Scientist: The target, a polymerase beta nucleotidyltransferase domain-containing protein from Nitrospirota, offers a helical surface where greasy side chains lie among charged ones. How can an 86-residue minibinder satisfy both?

The target is: MDSCDTLIEEIKKLLSPREEIILAYLFGSFSKGIPSSRSDIDIAVLIQEGISEEEYPYGYRSELLTYLIKGLRTNRIDLVILNDASPFLKFQVLRHGKIILSKSENIRIDFQVKVITRYNDVKRLIDIQHRYLSERLKNGTYGKR

The starting binder is: SIEDELMDFLVELIKKVTEDEEEVFIYATIIKLLFELYKEKLKEILEAFEKGDKEKVLEIILEIAEELGLEGFVEFMKEVLKKFRN

Predicted complex (target, then binder):
Amino acid sequence: MDSCDTLIEEIKKLLSPREEIILAYLFGSFSKGIPSSRSDIDIAVLIQEGISEEEYPYGYRSELLTYLIKGLRTNRIDLVILNDASPFLKFQVLRHGKIILSKSENIRIDFQVKVITRYNDVKRLIDIQHRYLSERLKNGTYGKR
Amino acid sequence: SIEDELMDFLVELIKKVTEDEEEVFIYATIIKLLFELYKEKLKEILEAFEKGDKEKVLEIILEIAEELGLEGFVEFMKEVLKKFRN
């Protein structure tokens, strides 16, 4: 088992008892197998809806981060709450990350379909506009037609 | 496995339509997720693939995409099917 797989299992053991966490991913340099001694451990989680903010007076993300710092014995952790993350960050986690934990395959599939298709829709719109502009710039200066 | 061979075939077709590595990842991932979601349709697709009916494979995938309203994927898969027939 390589060091990435060992790290995934350690994080999985810490996150599995937490009922609110449905999905978790390792991403960034650790998921790619190229970490340095200064690299953060990049962890992304999808949590169930309806988490009471009253249970987390300093915020859910801060509580979970503190829990992970204690459990992994390092403060070099970057934590993303996928529920609030941008579409582009969600896509990057899926493209470059590795699954740590999935408590519901139906939720994982639904989440990943939504993230991928939303990213694809935006990408297609940008690519169409980009090709249109590029063609007009080339053809407009040199006599399109 | 036969499913791996199917995915290799589909990825190679995707690469004939686009050179954009990000697009290859996107469309291959959508297909994988659809196969996880529609197990009975995957069985139909694998049966068609084993019989060598590769056009039927693409038609079933397109039907799933159309039913789900995945417009960008539908347009892309229509291009794949068009290139396959030519």

Colleague: All structures and outcomes here are computed, with no measured affinities behind them. Each mutant is compared with the template, the best design so far. Swaps are in the binder; residues numbered above 86 are the target's.

Scientist: In helix 2, Glu22 pairs with Arg95 and Lys123 and hydrogen-bonds to Tyr119, while Glu23 rests on Lys123 near Asp127. Does p.Glu22Gln + p.Glu23Gln bind more tightly?

Colleague: No; predicted binding is far weaker, with no reliable pose. Neutral amides cannot form salt bridges, a likely cause.

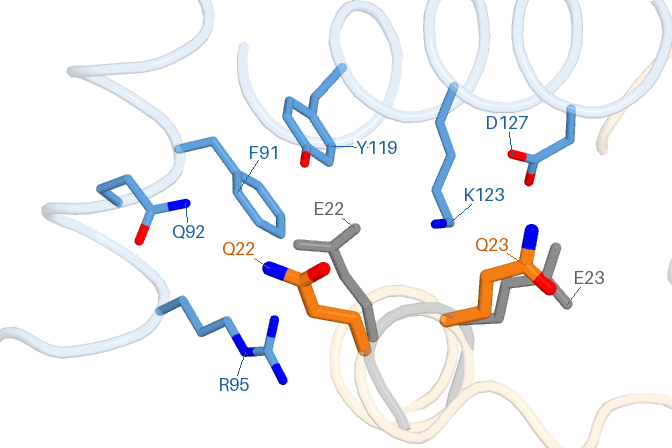
Swaps p.Glu22Gln + p.Glu23Gln overlaid on the template near Arg95 and Lys123, with old side chains gray, new ones orange and target residues blue. In every panel, a dashed line is a polar contact in that particular model; the description keeps to bonds found in a majority of the models.

Scientist: Ile26 lies against Phe91, Ile116, Tyr119 and Asn120, and the loop residue Leu70 against Thr117. Say whether p.Ile26Lys + p.Leu70Asn raises binding.

Colleague: It doesn't; predicted binding drops sharply, and no convincing complex emerges. Burying lysine's charge among hydrophobic residues is probably costly, though Asn70 may contribute.

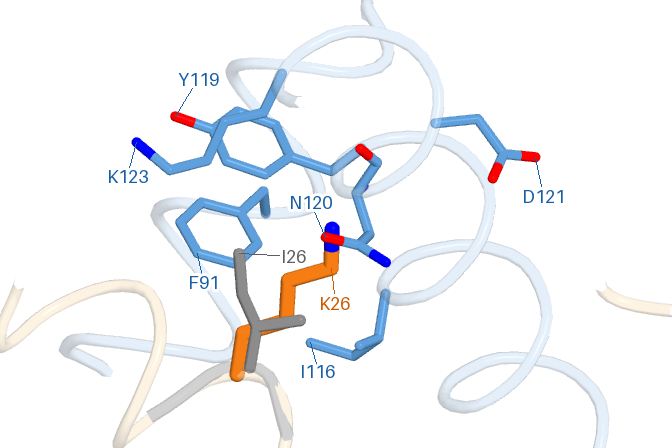
Swap p.Ile26Lys overlaid on the template near Phe91, Ile116 and Tyr119.

Scientist: Glu22 also touches Phe91, and Thr29 meets Ile116. Is binding worse or better with p.Glu22Ser + p.Thr29Leu?

Colleague: Much worse in the prediction, which cannot place the binder reliably. Serine presumably forfeits the salt bridges, and leucine might crowd Ile116.

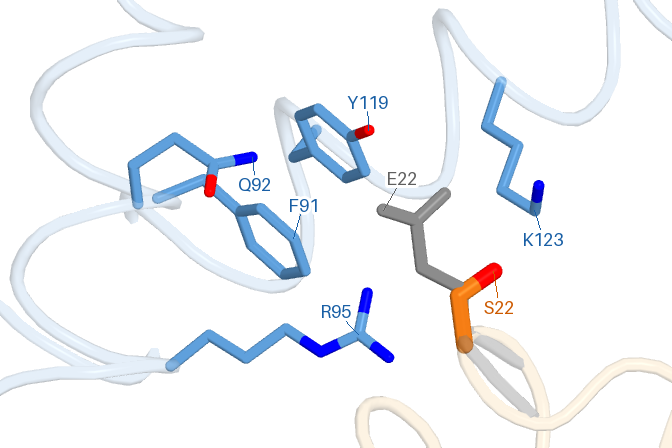
Swap p.Glu22Ser overlaid on the template near Arg95, Tyr119 and Lys123.

Scientist: Glu22 and Ile26 both contact Phe91 and Tyr119. After p.Glu22Leu + p.Ile26Val, how well does the binder bind?

Colleague: Probably far less well; the modelled pose is uncertain. Leucine offers the basic residues no partner, and the shorter valine may leave a gap.

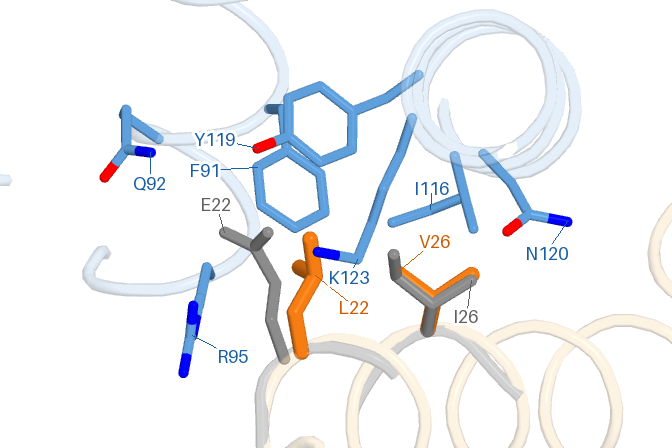
Swaps p.Glu22Leu + p.Ile26Val overlaid on the template near Phe91, Arg95 and Tyr119.

Scientist: Further along helix 2, Thr29 touches Ile116 and Leu37 touches Ile109. What would you expect from p.Thr29Ser + p.Leu37Lys?

Colleague: I expect much stronger binding, and this becomes the template. Ser29 only grazes Ile116, while Lys37 keeps the Ile109 contact and pairs with Asp110. Lysine's greasy stem and charged tip plausibly suit these neighbors, though the swaps aren't separated.

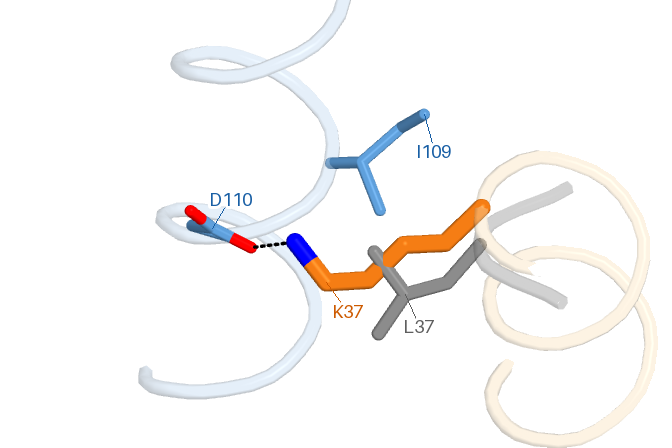
Swap p.Leu37Lys beside Ile109 and Asp110.

Scientist: Tyr27 hydrogen-bonds to Asn120 and Arg124, and Phe73 in helix 5 brushes Asn120. What happens with p.Tyr27Phe + p.Phe73Tyr?

Colleague: Predicted binding deteriorates. Phe27 loses those hydrogen bonds, Tyr73 makes no lasting contact, and Ile30 and Leu70 leave Thr117. Either swap might have disturbed the packing.

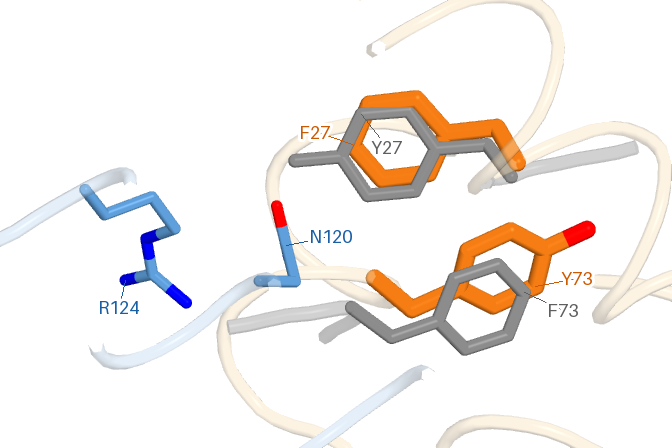
Swaps p.Tyr27Phe + p.Phe73Tyr with Asn120 and Arg124.

Scientist: Phe25 sits on Phe91 and Arg95, and Leu33 on Ile109, Gln112 and Val113. Does p.Phe25Trp + p.Leu33Arg bind more tightly?

Colleague: No, predicted binding is essentially unchanged, so the template stays. Trp25 additionally reaches Leu94 and Ile116, but Arg33 loses Ile109 and approaches the like-charged Arg108. A gain and a loss may cancel.

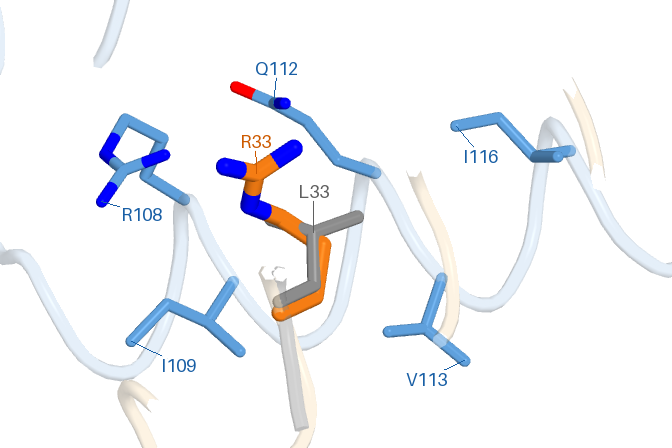
Swap p.Leu33Arg near Arg108, Ile109 and Val113.

Scientist: In this template Glu22 pairs with Lys123, and Ile26 still nestles against Phe91 and Ile116. Does p.Glu22Arg + p.Ile26Asp raise binding?

Colleague: It doesn't; it greatly lowers predicted binding. Arg22 merely skims Arg95, and Phe25 leaves Phe91. Asp26 bonds with Arg95 and Asn120, but that probably cannot repay burying a carboxylate and losing Glu22's contacts.

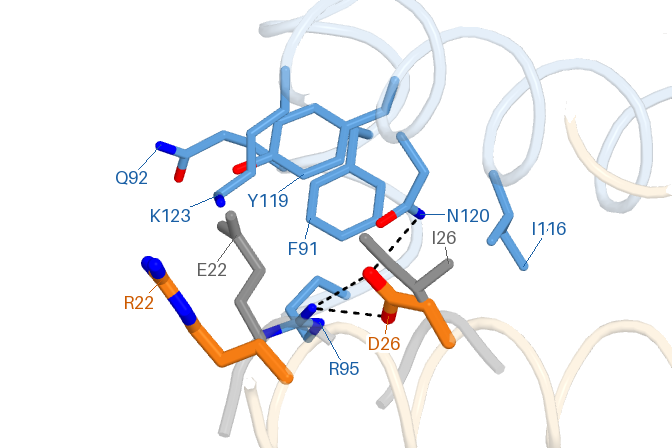
Swaps p.Glu22Arg + p.Ile26Asp near Phe91, Arg95 and Asn120.

Scientist: Phe25 covers Phe91 and Arg95, while Ile30 contacts Ile116 and Thr117. Is binding worse or better with p.Phe25Trp + p.Ile30Leu?

Colleague: Better, by prediction, and this is the new template. Trp25 again adds Leu94 and Ile116, and Leu30 trades Thr117 for Val113. The larger ring likely buries more hydrophobic surface, this time with Leu33 intact, though Leu30 may share the credit.

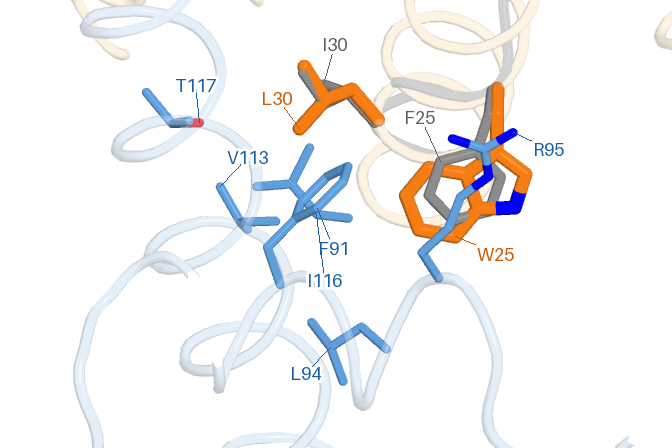
Swaps p.Phe25Trp + p.Ile30Leu near Phe91, Leu94, Val113 and Ile116.

Scientist: Ser29 grazes Ile116, and Gly72 in helix 5 grazes Asn120, Asp121 and Arg124. How well does p.Ser29Thr + p.Gly72Asn bind?

Colleague: Probably about as well as the template, which stays. Thr29 settles on Ile116, and Asn72 hydrogen-bonds to Asp121 and touches Arg124. Meanwhile Glu22 loses Arg95, perhaps offsetting this.

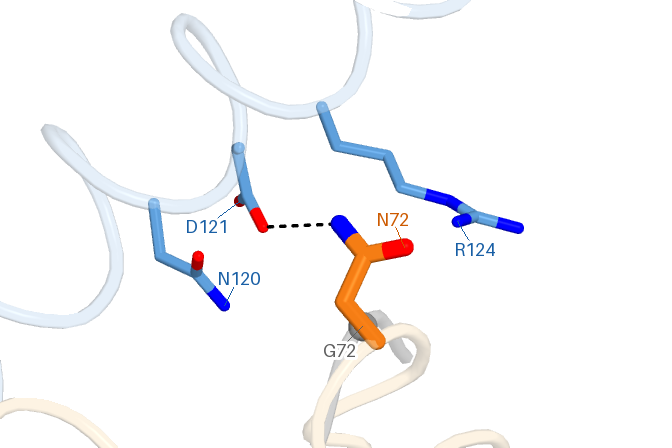
Swap p.Gly72Asn beside Asn120, Asp121 and Arg124.

Scientist: Phe9 in helix 1 has no stable target contact, and Gly72 has only glancing ones. What would you expect p.Phe9Trp + p.Gly72Asn to do?

Colleague: Probably nothing to binding. Trp9 finds no partner either. Asn72 again bonds to Asp121, but Glu75 loses its salt bridge with Arg124, so one polar contact may simply replace another.

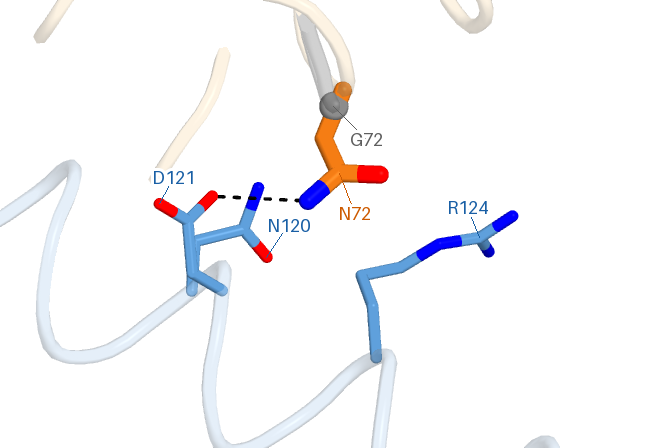
Swap p.Gly72Asn near Asp121 and Arg124.

Scientist: Ser29 is just within reach of Ile116, and Glu75 in helix 5 pairs with Arg124. What happens with p.Ser29Ala + p.Glu75His?

Colleague: Predicted binding stays level. Ala29 and His75 only brush those partners, and Glu22 loses Arg95. Neither lost salt bridge seems essential.

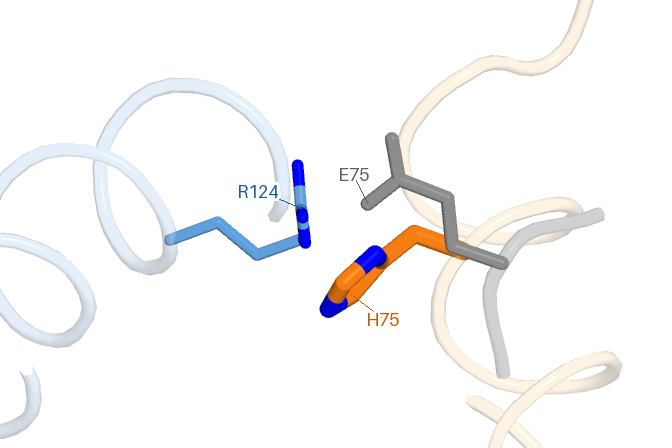
Swap p.Glu75His beside Arg124.

Scientist: Leu30 touches Val113 and Ile116, next to Leu33 on Ile109, Gln112 and Val113. Does p.Leu30Ala + p.Leu33Trp bind more tightly?

Colleague: No; predicted binding is far weaker, without a dependable pose. Alanine may leave a cavity, and tryptophan may be too bulky.

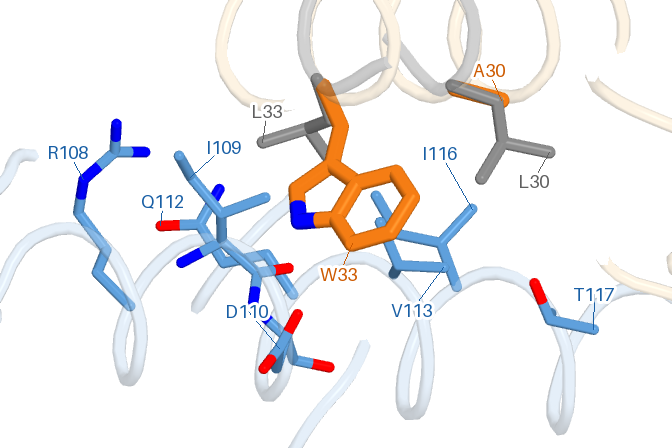
Swaps p.Leu30Ala + p.Leu33Trp overlaid on the template near Ile109, Val113 and Ile116.

Scientist: With Leu33 on that same patch and Gly72 close to Asp121, say whether p.Leu33Trp + p.Gly72Asp raises binding.

Colleague: It doesn't; predicted binding falls steeply, and the placement is unreliable. Both Trp33 mutants fare badly, suggesting crowding, although Asp72 could also repel Asp121.

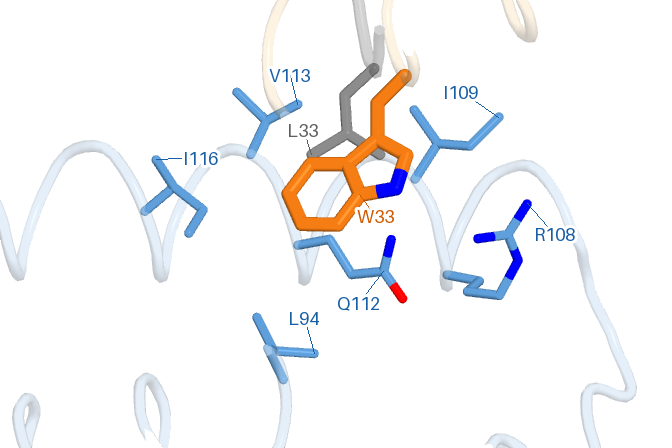
Swap p.Leu33Trp near Ile109, Gln112 and Val113.

Scientist: Tyr27 bonds to Asn120 and Arg124, and Glu75 also holds Arg124. Is binding worse or better with p.Tyr27Ser + p.Glu75Lys?

Colleague: Neither; the prediction is about unchanged. Ser27 loses contact and Lys75 hardly reaches Arg124, but Glu23 and Glu79 now pair with that arginine, perhaps compensating. So Tyr27's lost hydrogen bonds alone may not explain the earlier Phe27 mutant.

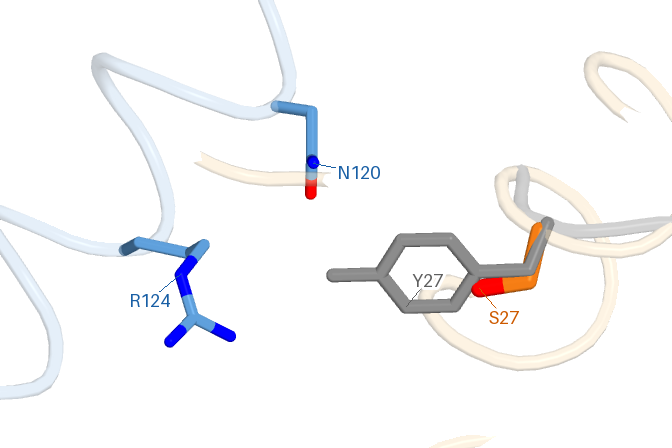
Swap p.Tyr27Ser near Asn120 and Arg124.

Scientist: Glu22 bridges Arg95 and Lys123, and Leu33 covers Ile109 and Val113. After p.Glu22Arg + p.Leu33Ser, how well does the binder bind?

Colleague: Probably less well. Arg22 keeps the Tyr119 hydrogen bond but faces two positive charges, and Ser33 only hydrogen-bonds to Gln112. Repulsion and lost packing are both plausible causes.

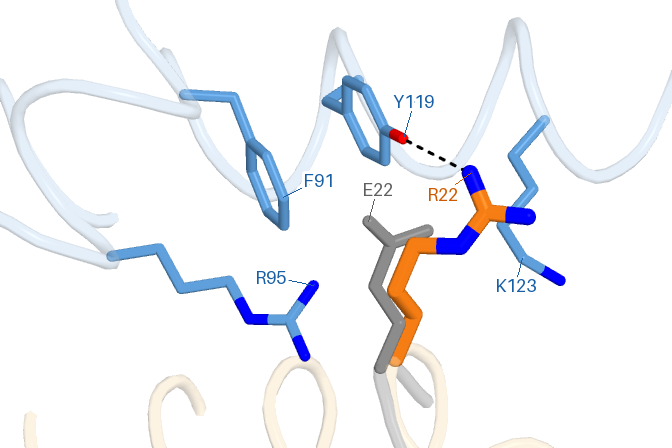
Swap p.Glu22Arg near Arg95, Tyr119 and Lys123.

Scientist: Which design comes out best overall?

Colleague: The one carrying p.Phe25Trp + p.Thr29Ser + p.Ile30Leu + p.Leu37Lys. It is predicted to bind far better than the start, with a confidently modelled interface.

Its sequence is: SIEDELMDFLVELIKKVTEDEEEVWIYASLIKLLFEKYKEKLKEILEAFEKGDKEKVLEIILEIAEELGLEGFVEFMKEVLKKFRN

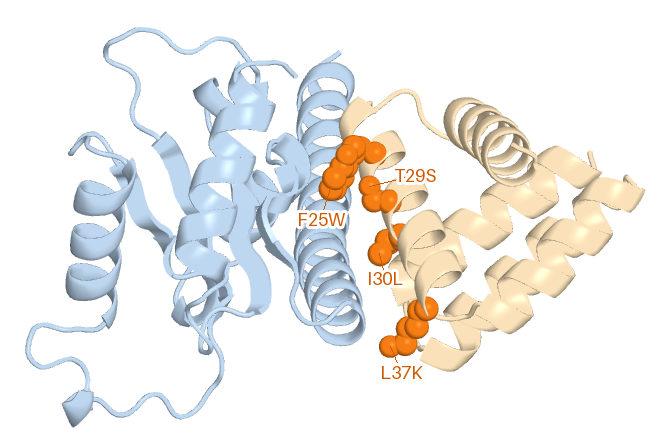
The final complex, with the target pale blue, the binder pale orange and side chains that differ from the start as orange spheres.

Scientist: So what does this target want from a binder?

Colleague: The predictions favor a helix with a hydrophobic middle and matched charges at either end. Trp25, Ile26, Leu30 and Leu33 cover the target's Phe91, Leu94, Ile116, Val113 and Ile109. Glu22 meets Arg95, Tyr119 and Lys123 at one end, and Lys37 meets Asp110 at the other. Small residues suit position 29, while the polar contacts around Arg124 appear interchangeable.

The predictions argue against replacing Glu22, putting a charge at 26 or placing tryptophan at 33. Since every mutant carries a pair of swaps, these preferences for individual positions remain inferences.